Biochemist: The target is a pentapeptide repeat-containing protein from Verrucomicrobiaceae: MADVPANGSLQTSETFRENWSDRTVGRVEFCGCEFRNCTFERTVFSDCSFEDCLFDTCDLTLAGIVGSSFSSVTFRNCKLHGIAWHKVGFSFDASFLDSQLDYSSFFGMKLNKIRFTGSRLKEVTFVDAVAREADFSRCEFKDTVFLQTDLSRADFTGARNYAIDVRENQVKGAKFDLPEAVSLLSSFGIRIV

The starting minibinder is: SELEEVIADLEELAEKNPKAREDLKKKTAMLKKGKGNWSLFVRLGAFAIDKARGSADAERIKSTVRRAIRVRADQVEKEGFDPLAD

Modelled complex:
């Protein structure tokens, strides 16, 4: 029986090593907290605030984050499958380092300079998003969709298996390396053998 | 519904695009089975936009798909979100 923080409480500079699977955490403010080796499968963080927090080696598969805000938050080595990030509240300032974000959504979000460095992005959706100068370096993509998304000056060096239709997305100044960048030519209907 | 509109557009594209007809039919069938699967819905919408490019219906289909995506994005928490479909 794992206790979750009381609704409306403030948690400051705490280190959590918890299993809150299938629990609801409501209206909690986390400031300067660390979540290490936590299991938050299907945890609902409702109207929570995370400021200067680190999630290290946590599993947040199918977590709910409706109305929650993130300021200077880092997810490192986390499993973040199936999260609808577009349901965040007022602010979203987070980085995803060496993490797995399969099936997650960033619909309509302002993600300028966001870091996905070294992360796995399988079946992730970026639709109507603004991700100028985003760091997708060394990402492993699979079936991830970019649609009507501004990727100006984004970094795709070392990234693999991305599919970006340059006629449906803005890629001015974005960095790509060979040989993977050849895939961008397929958006013009040519075959690359 | 917006899903039904996207399905209708995919079916219409299949009738008008012989080279892509079988692939479009396959993708349409997947969409009909993909209840609650957000990523599949978005991927098939993007596929429809790609295959409609250059046709008389291109702008209508793009508008329909984008509207359907927007409506579904607003509802995702209500309709189950199945990101781990095998």
């Amino acid at each position: 029986m794992a206790d979750v923080p009381a609704n409306g409480s403030l948690q400051t500079s705490e280190t959590f090593r918890e299993n809150w699977s299938d629990r609801t955490v409501g209206r909690v403010e986390f400031c300067g907290c660390e979540f290490r080796n936590c299991t938050f499968e299907r945890t609902v963080f409702s109207d929570c605030s995370f400021e200067d927090c680190l999630f290290d080696t946590c599993d947040l598969t199918l977590a709910g984050i409706v109305g929650s805000s993130f300021s200077s938050v880092t997810f490192r080595n986390c499993k973040l499958h199936g999260i609808a990030w577009h349901k965040v509240g007022f602010s979203f300032d987070a980085s995803f380092l060496d993490s797995q974000l399969d099936y997650s959504s960033f619909f309509g979000m302002k993600l300028n300079k966001i870091r996905f460095t070294g992360s796995r992005l399988k079946e992730v959706t970026f639709v109507d998003a603004v991700a100028r100068e985003a760091d997708f370096s060394r990402c492993e993509f699979k079936d991830t969709v970019f649609l009507q998304t501004d990727l100006s000056r984004a970094d795709f060096t070392g990234a693999r298996n991305y599919a970006i239709d340059v006629r449906e997305n803005q890629v001015k100044g974005a960095k790509f390396d060979l040989p993977e960048a050849v895939s961008l030519l397929s958006s013009f209907g040519i075959r690359i053998v | 519904s917006e899903l039904e509109e996207v399905i209708a557009d995919l079916e219409e594209l299949a009738e008008k695009n012989p080279k892509a007809r079988e692939d479009l039919k396959k993708k349409t069938a997947m969409l009909k089975k993909g209840k609650g699967n957000w990523s599949l819905f978005v991927r098939l919408g993007a596929f429809a936009i790609d295959k409609a490019r250059g046709s008389a219906d291109a702008e209508r289909i793009k508008s329909t798909v984008r509207r359907a995506i927007r409506v579904r994005a607003d509802q995702v928490e209500k309709e189950g979100f199945d990101p781990l479909a095998d």

Structural biologist: Every structure here, and every verdict on whether a mutation helps or harms binding, is computed rather than measured.

Biochemist: What does S1N/A46V/K78R/F81L do to the binder?

Structural biologist: The modelled interaction gets stronger. V46 on helix 3 reaches target L147, whereas alanine only grazes target V145. In the binder's tail loop, R78 gains a contact with target L62, and L81 extends from target G82 to I83 and A84. Position 1 stays off the interface. Added nonpolar contact may explain the gain, though no mutation is isolated. All four carry forward.

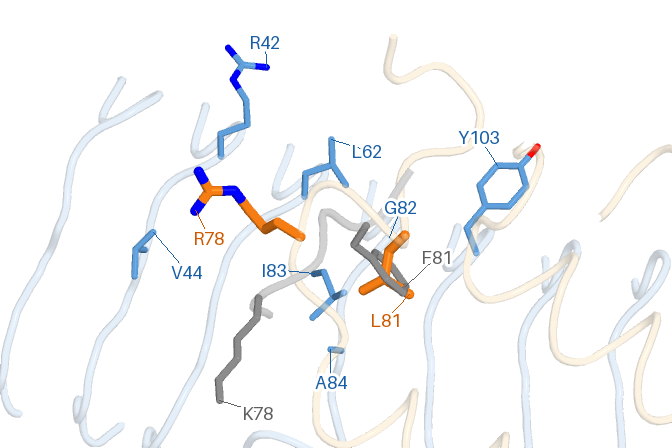
F81L and K78R near target L62, G82, I83 and A84, with old side chains gray, new ones orange and target residues blue. Only one of the repeated predictions is pictured each time, with dashes for its possible hydrogen bonds; only those that persist from model to model count as bonds in the text.

Biochemist: And adding I49Q/R66I/V76T/R78Y?

Structural biologist: Computed binding goes down, so these are dropped. Q49 trades contact with target L147 for a hydrogen bond to target E168. I66 on helix 4 touches target L147 and Q148 but cannot make arginine's salt bridge to target D128. T76 loses a backbone hydrogen bond to target K87, and Y78 leaves target L62.

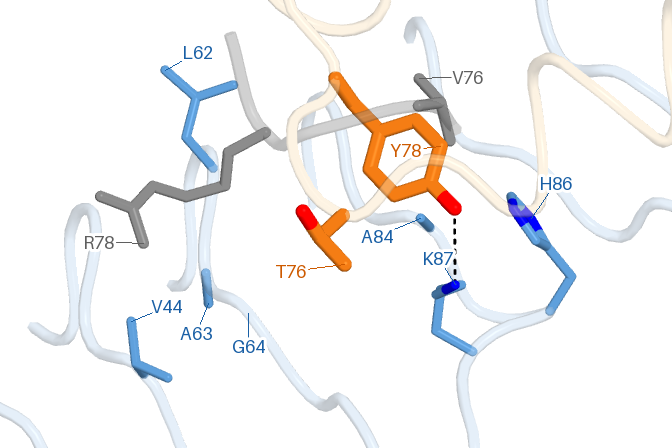
R78Y and V76T, with target L62, H86 and K87.

Biochemist: What about A20V/K25E/L81F?

Structural biologist: This variant is a better predicted binder and becomes the best design so far. The restored F81 lies against target G82, A84 and S105, giving up I83, and binder I69 gains target V127. Positions 20 and 25 make no lasting contact, and some packing by binder W38 and V46 is lost, so the contacts don't clearly explain the gain. Leucine at 81 is evidently dispensable.

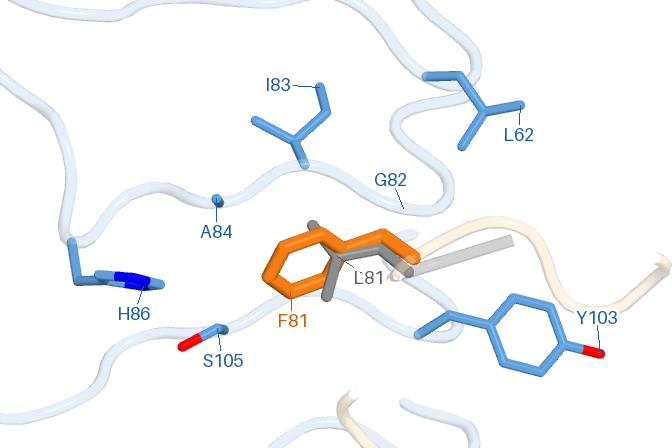
L81F beside target G82, I83, A84 and S105.

Biochemist: How does W38N/I49M/P83N fare?

Structural biologist: The modelled interface deteriorates sharply. W38 on helix 3 covers target S105 and F107 and hydrogen-bonds to target T125, while the small asparagine merely touches T125. M49 moves from target L147 to E168, N83 loses proline's contact with target Y103, and the binder shifts. Losing the large ring may remove an anchor.

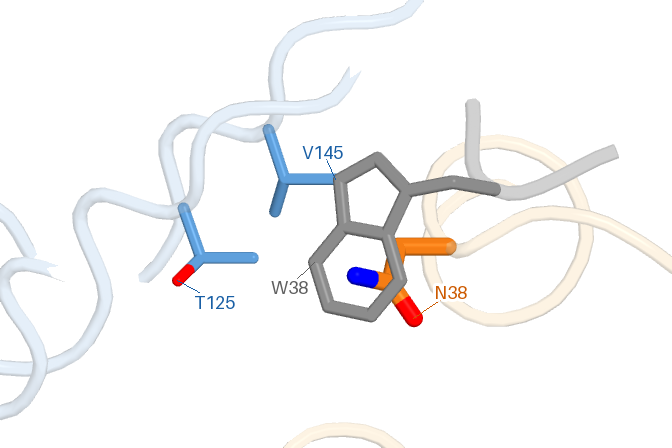
W38N near target T125 and V145, with the old binder superimposed on the new pose.

Biochemist: And I49T/R66F?

Structural biologist: That pair is predicted to destabilize the complex greatly. The shorter T49 no longer reaches target L147. F66 rests against target D128 and Q148, but without the salt bridge, probably leaving the aspartate beside a ring that cannot balance its charge.

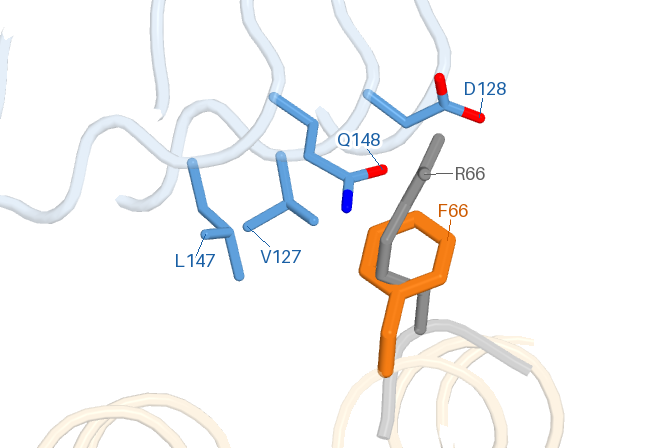
R66F with target V127, D128, L147 and Q148.

Biochemist: What happens with R70Y/V76I?

Structural biologist: Computed binding falls steeply. Y70 keeps arginine's contact with target F107 and adds a hydrogen bond to target D128. However, I76 loses the backbone hydrogen bond to target K87, and those from binder A73 to target H86 and binder R78 to target R42 also go. The new bond apparently cannot make up for a loosened helix end and tail.

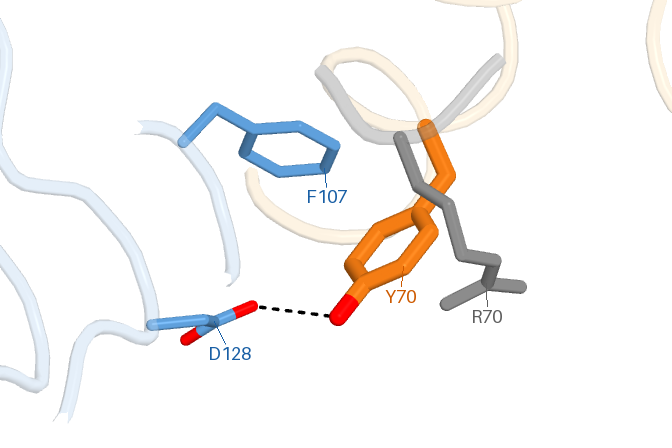
R70Y beside target F107 and D128.

Biochemist: What of R53K/K62M/R70I/D82N?

Structural biologist: It is a far poorer predicted binder, with no reliable placement on the target, so only the old contacts offer clues. Loop residue R53 forms salt bridges with target D165 and E168, and binder K62 also pairs with E168, which methionine cannot do. Binder R70 and D82 touch target F107 and L62, respectively. Disrupted charge pairing is a plausible cause.

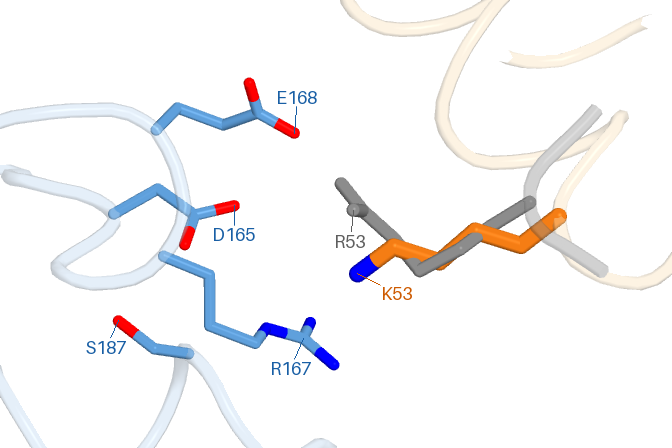
R53K near target D165, R167 and E168, with the variant superimposed on the earlier design's pose.

Biochemist: And A73N/D74H/F81Y/D82M?

Structural biologist: The modelled interaction gets much weaker, and the binder's position is uncertain. In the best design so far, A73 sits against target F107 and its backbone hydrogen-bonds to target H86, so asparagine may crowd that spot. The other mutations could disturb the tail near target K87, G82 and L62.

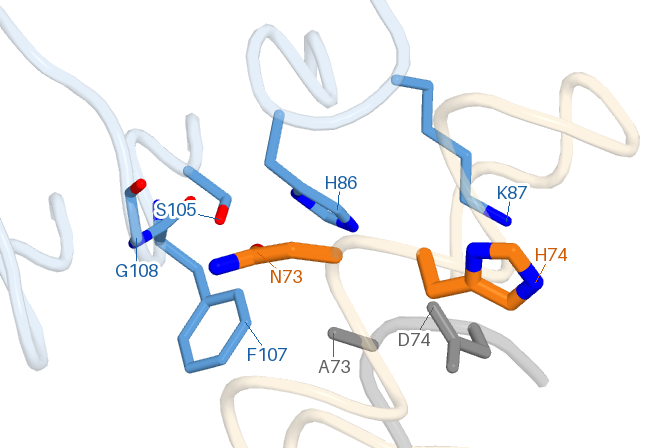
A73N and D74H near target H86, K87 and F107, with the variant overlaid on the earlier design's pose.

Biochemist: How about I49Y/R66H/A73S/D82L?

Structural biologist: Computed binding drops a long way, and no trustworthy arrangement emerges. Histidine is shorter than arginine and mostly neutral, so it probably forfeits the bridge to target D128. The other mutations alter residues that meet target L147, F107 and L62, so the blame cannot be assigned.

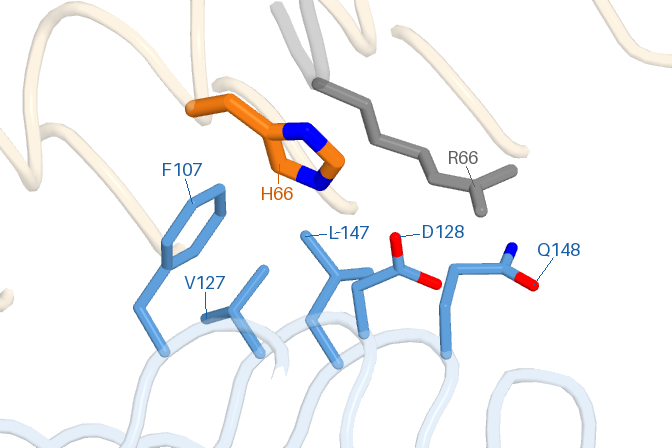
R66H with target D128, L147 and Q148.

Biochemist: What does W38L/V42I/I69A/P83Q do?

Structural biologist: It is predicted to destabilize the complex severely. L38 loses all of tryptophan's contacts, and I42 keeps target V145 but loses T125. A69 still touches target F107 and V127, and Q83 still meets target Y103, yet the binder shifts and loses its backbone bonds to target H86 and K87. Smaller side chains at 38 and 69 may underfill the interface's center.

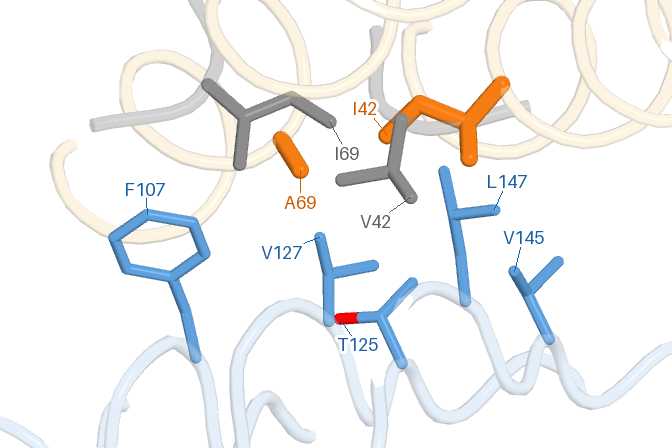
I69A and V42I among target F107, T125, V127 and V145.

Biochemist: And R53I/D74K/R78Y?

Structural biologist: The modelled interface deteriorates badly. I53 gives up the salt bridges to target D165 and E168, and K74 loses a marginal contact with target K87, perhaps through repulsion. Y78 finds target V44, G64 and V66 but abandons target L62 and the hydrogen bond to target R42's backbone. The new packing seems a poor exchange for those polar links.

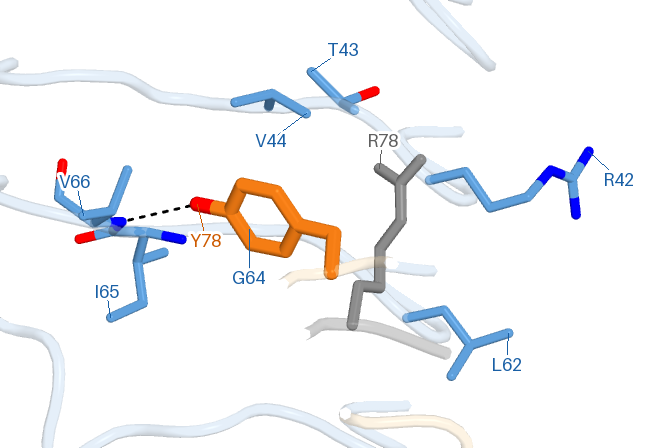
R78Y with target R42, V44, L62, G64 and V66.

Biochemist: What about I49L/I69Q?

Structural biologist: This is a much poorer predicted binder, and it cannot be placed with confidence. Glutamine puts a polar amide where I69 meets the nonpolar target F107 and V127, which is likely costly. Leucine at 49 stays hydrophobic, though its different shape may also matter against target L147.

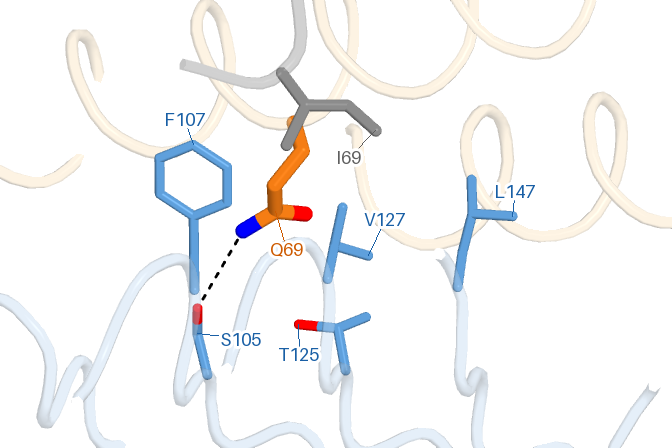
I69Q near target F107, T125 and V127.

Biochemist: How does R53L/R66L/P83T compare?

Structural biologist: The modelled interaction gets far weaker. L53 only brushes target R167, while L66 lies against target L147 and Q148. Neither replaces the arginines' bridges to target D165, E168 and D128, suggesting that this acidic region needs positive partners. T83 also loses target Y103, although binder L84 picks it up.

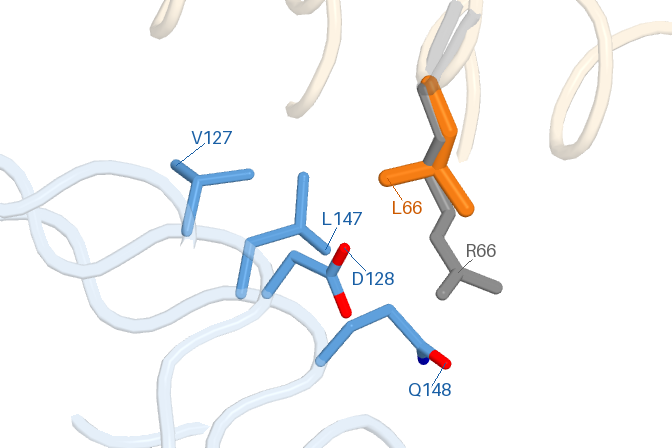
R66L beside target D128, L147 and Q148.

Biochemist: And R66Y/F81S?

Structural biologist: Computed binding goes down sharply. Y66 keeps target Q148 but loses the bridge to target D128. Little S81 makes none of phenylalanine's contacts with target G82, A84 and S105, and binder R78 loses packing too, so the ring may help seat the tail.

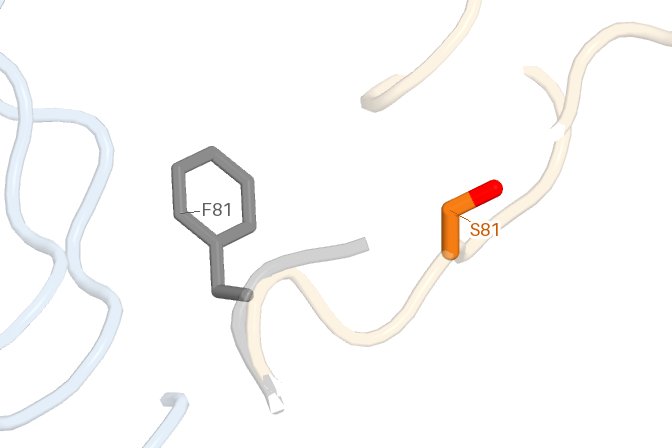
F81S, with the old binder superimposed on the new pose and no target residue near enough to draw.

Biochemist: What does A8E/K27M do?

Structural biologist: It is predicted to stabilize the complex, and both mutations are kept. These positions, on helices 1 and 2, make no lasting contact with the target before or after. The contacts don't explain the gain, though an effect on the binder's own fold is possible.

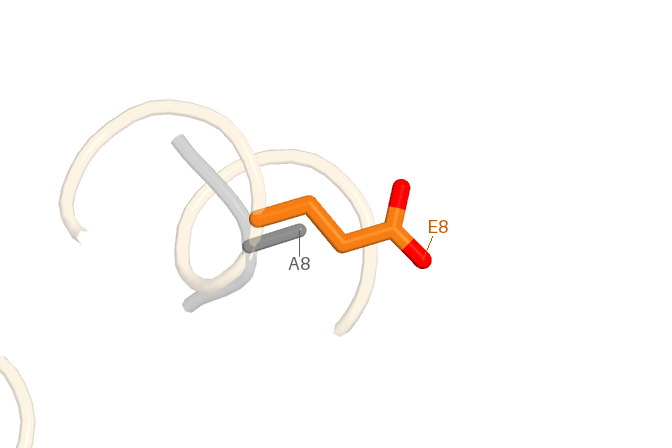
A8E, with no target residue near enough to draw.

Biochemist: And R43V/K62Y/R66H/R78Q?

Structural biologist: The result is a far poorer predicted binder, with no dependable bound structure. Binder R43, K62 and R66 normally form salt bridges with target E123, E168 and D128, respectively, while R78 holds target R42's backbone. Removing these positive side chains together probably costs too many partnerships.

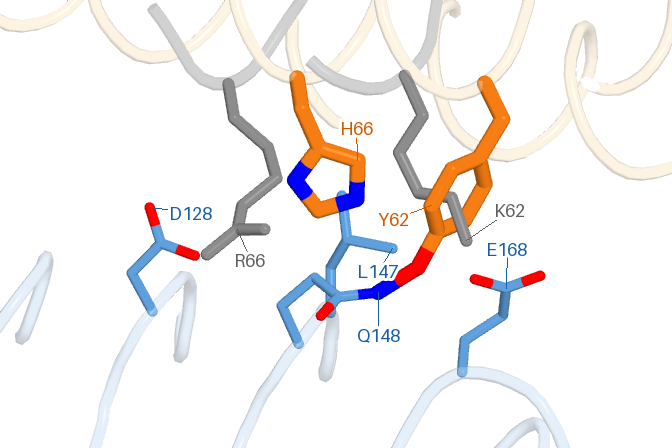
R66H and K62Y near target D128, Q148 and E168.

Biochemist: Which design is best overall?

Structural biologist: The one carrying S1N/A8E/A20V/K25E/K27M/A46V/K78R. It is a far better predicted binder than the start, with a confidently modelled interface: NELEEVIEDLEELAEKNPKVREDLEKMTAMLKKGKGNWSLFVRLGVFAIDKARGSADAERIKSTVRRAIRVRADQVEREGFDPLAD

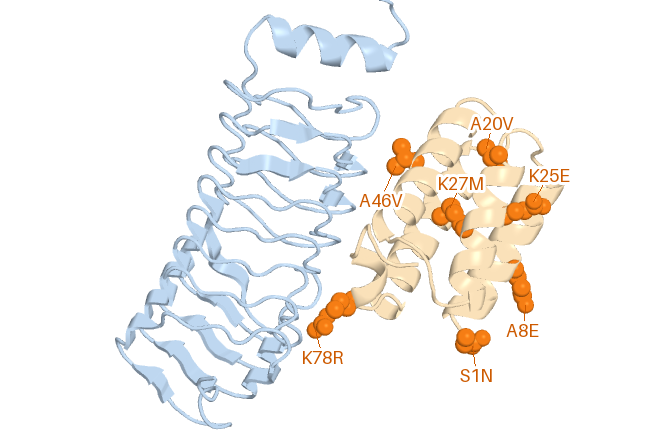
The whole final complex, with the target pale blue, the binder pale orange and side chains that differ from the start as orange spheres.

Biochemist: So what does this target want from a binder?

Structural biologist: The predictions favor a hydrophobic center: W38 against target S105, F107 and T125, V42 against target T125 and V145, V46 and I49 at target L147, and I69 at target F107 and V127. Around it they favor long, positive side chains, with R43, R53, K62 and R66 pairing with the target's acidic E123, D165, E168 and D128. Toward the tail, they favor a small A73 and V76 making backbone bonds to target H86 and K87, R78 at target R42 and L62, a bulky nonpolar residue at 81 over target G82 and A84, and P83 at target Y103.

Because the mutations come in groups, each preference is an inference, and some of the predicted gain arises away from the interface. Still, the predictions argue against shrinking the central side chains or making them polar, disturbing the tail's hydrogen bonds, and replacing salt-bridging residues with neutral ones, even when the replacement still touches the target.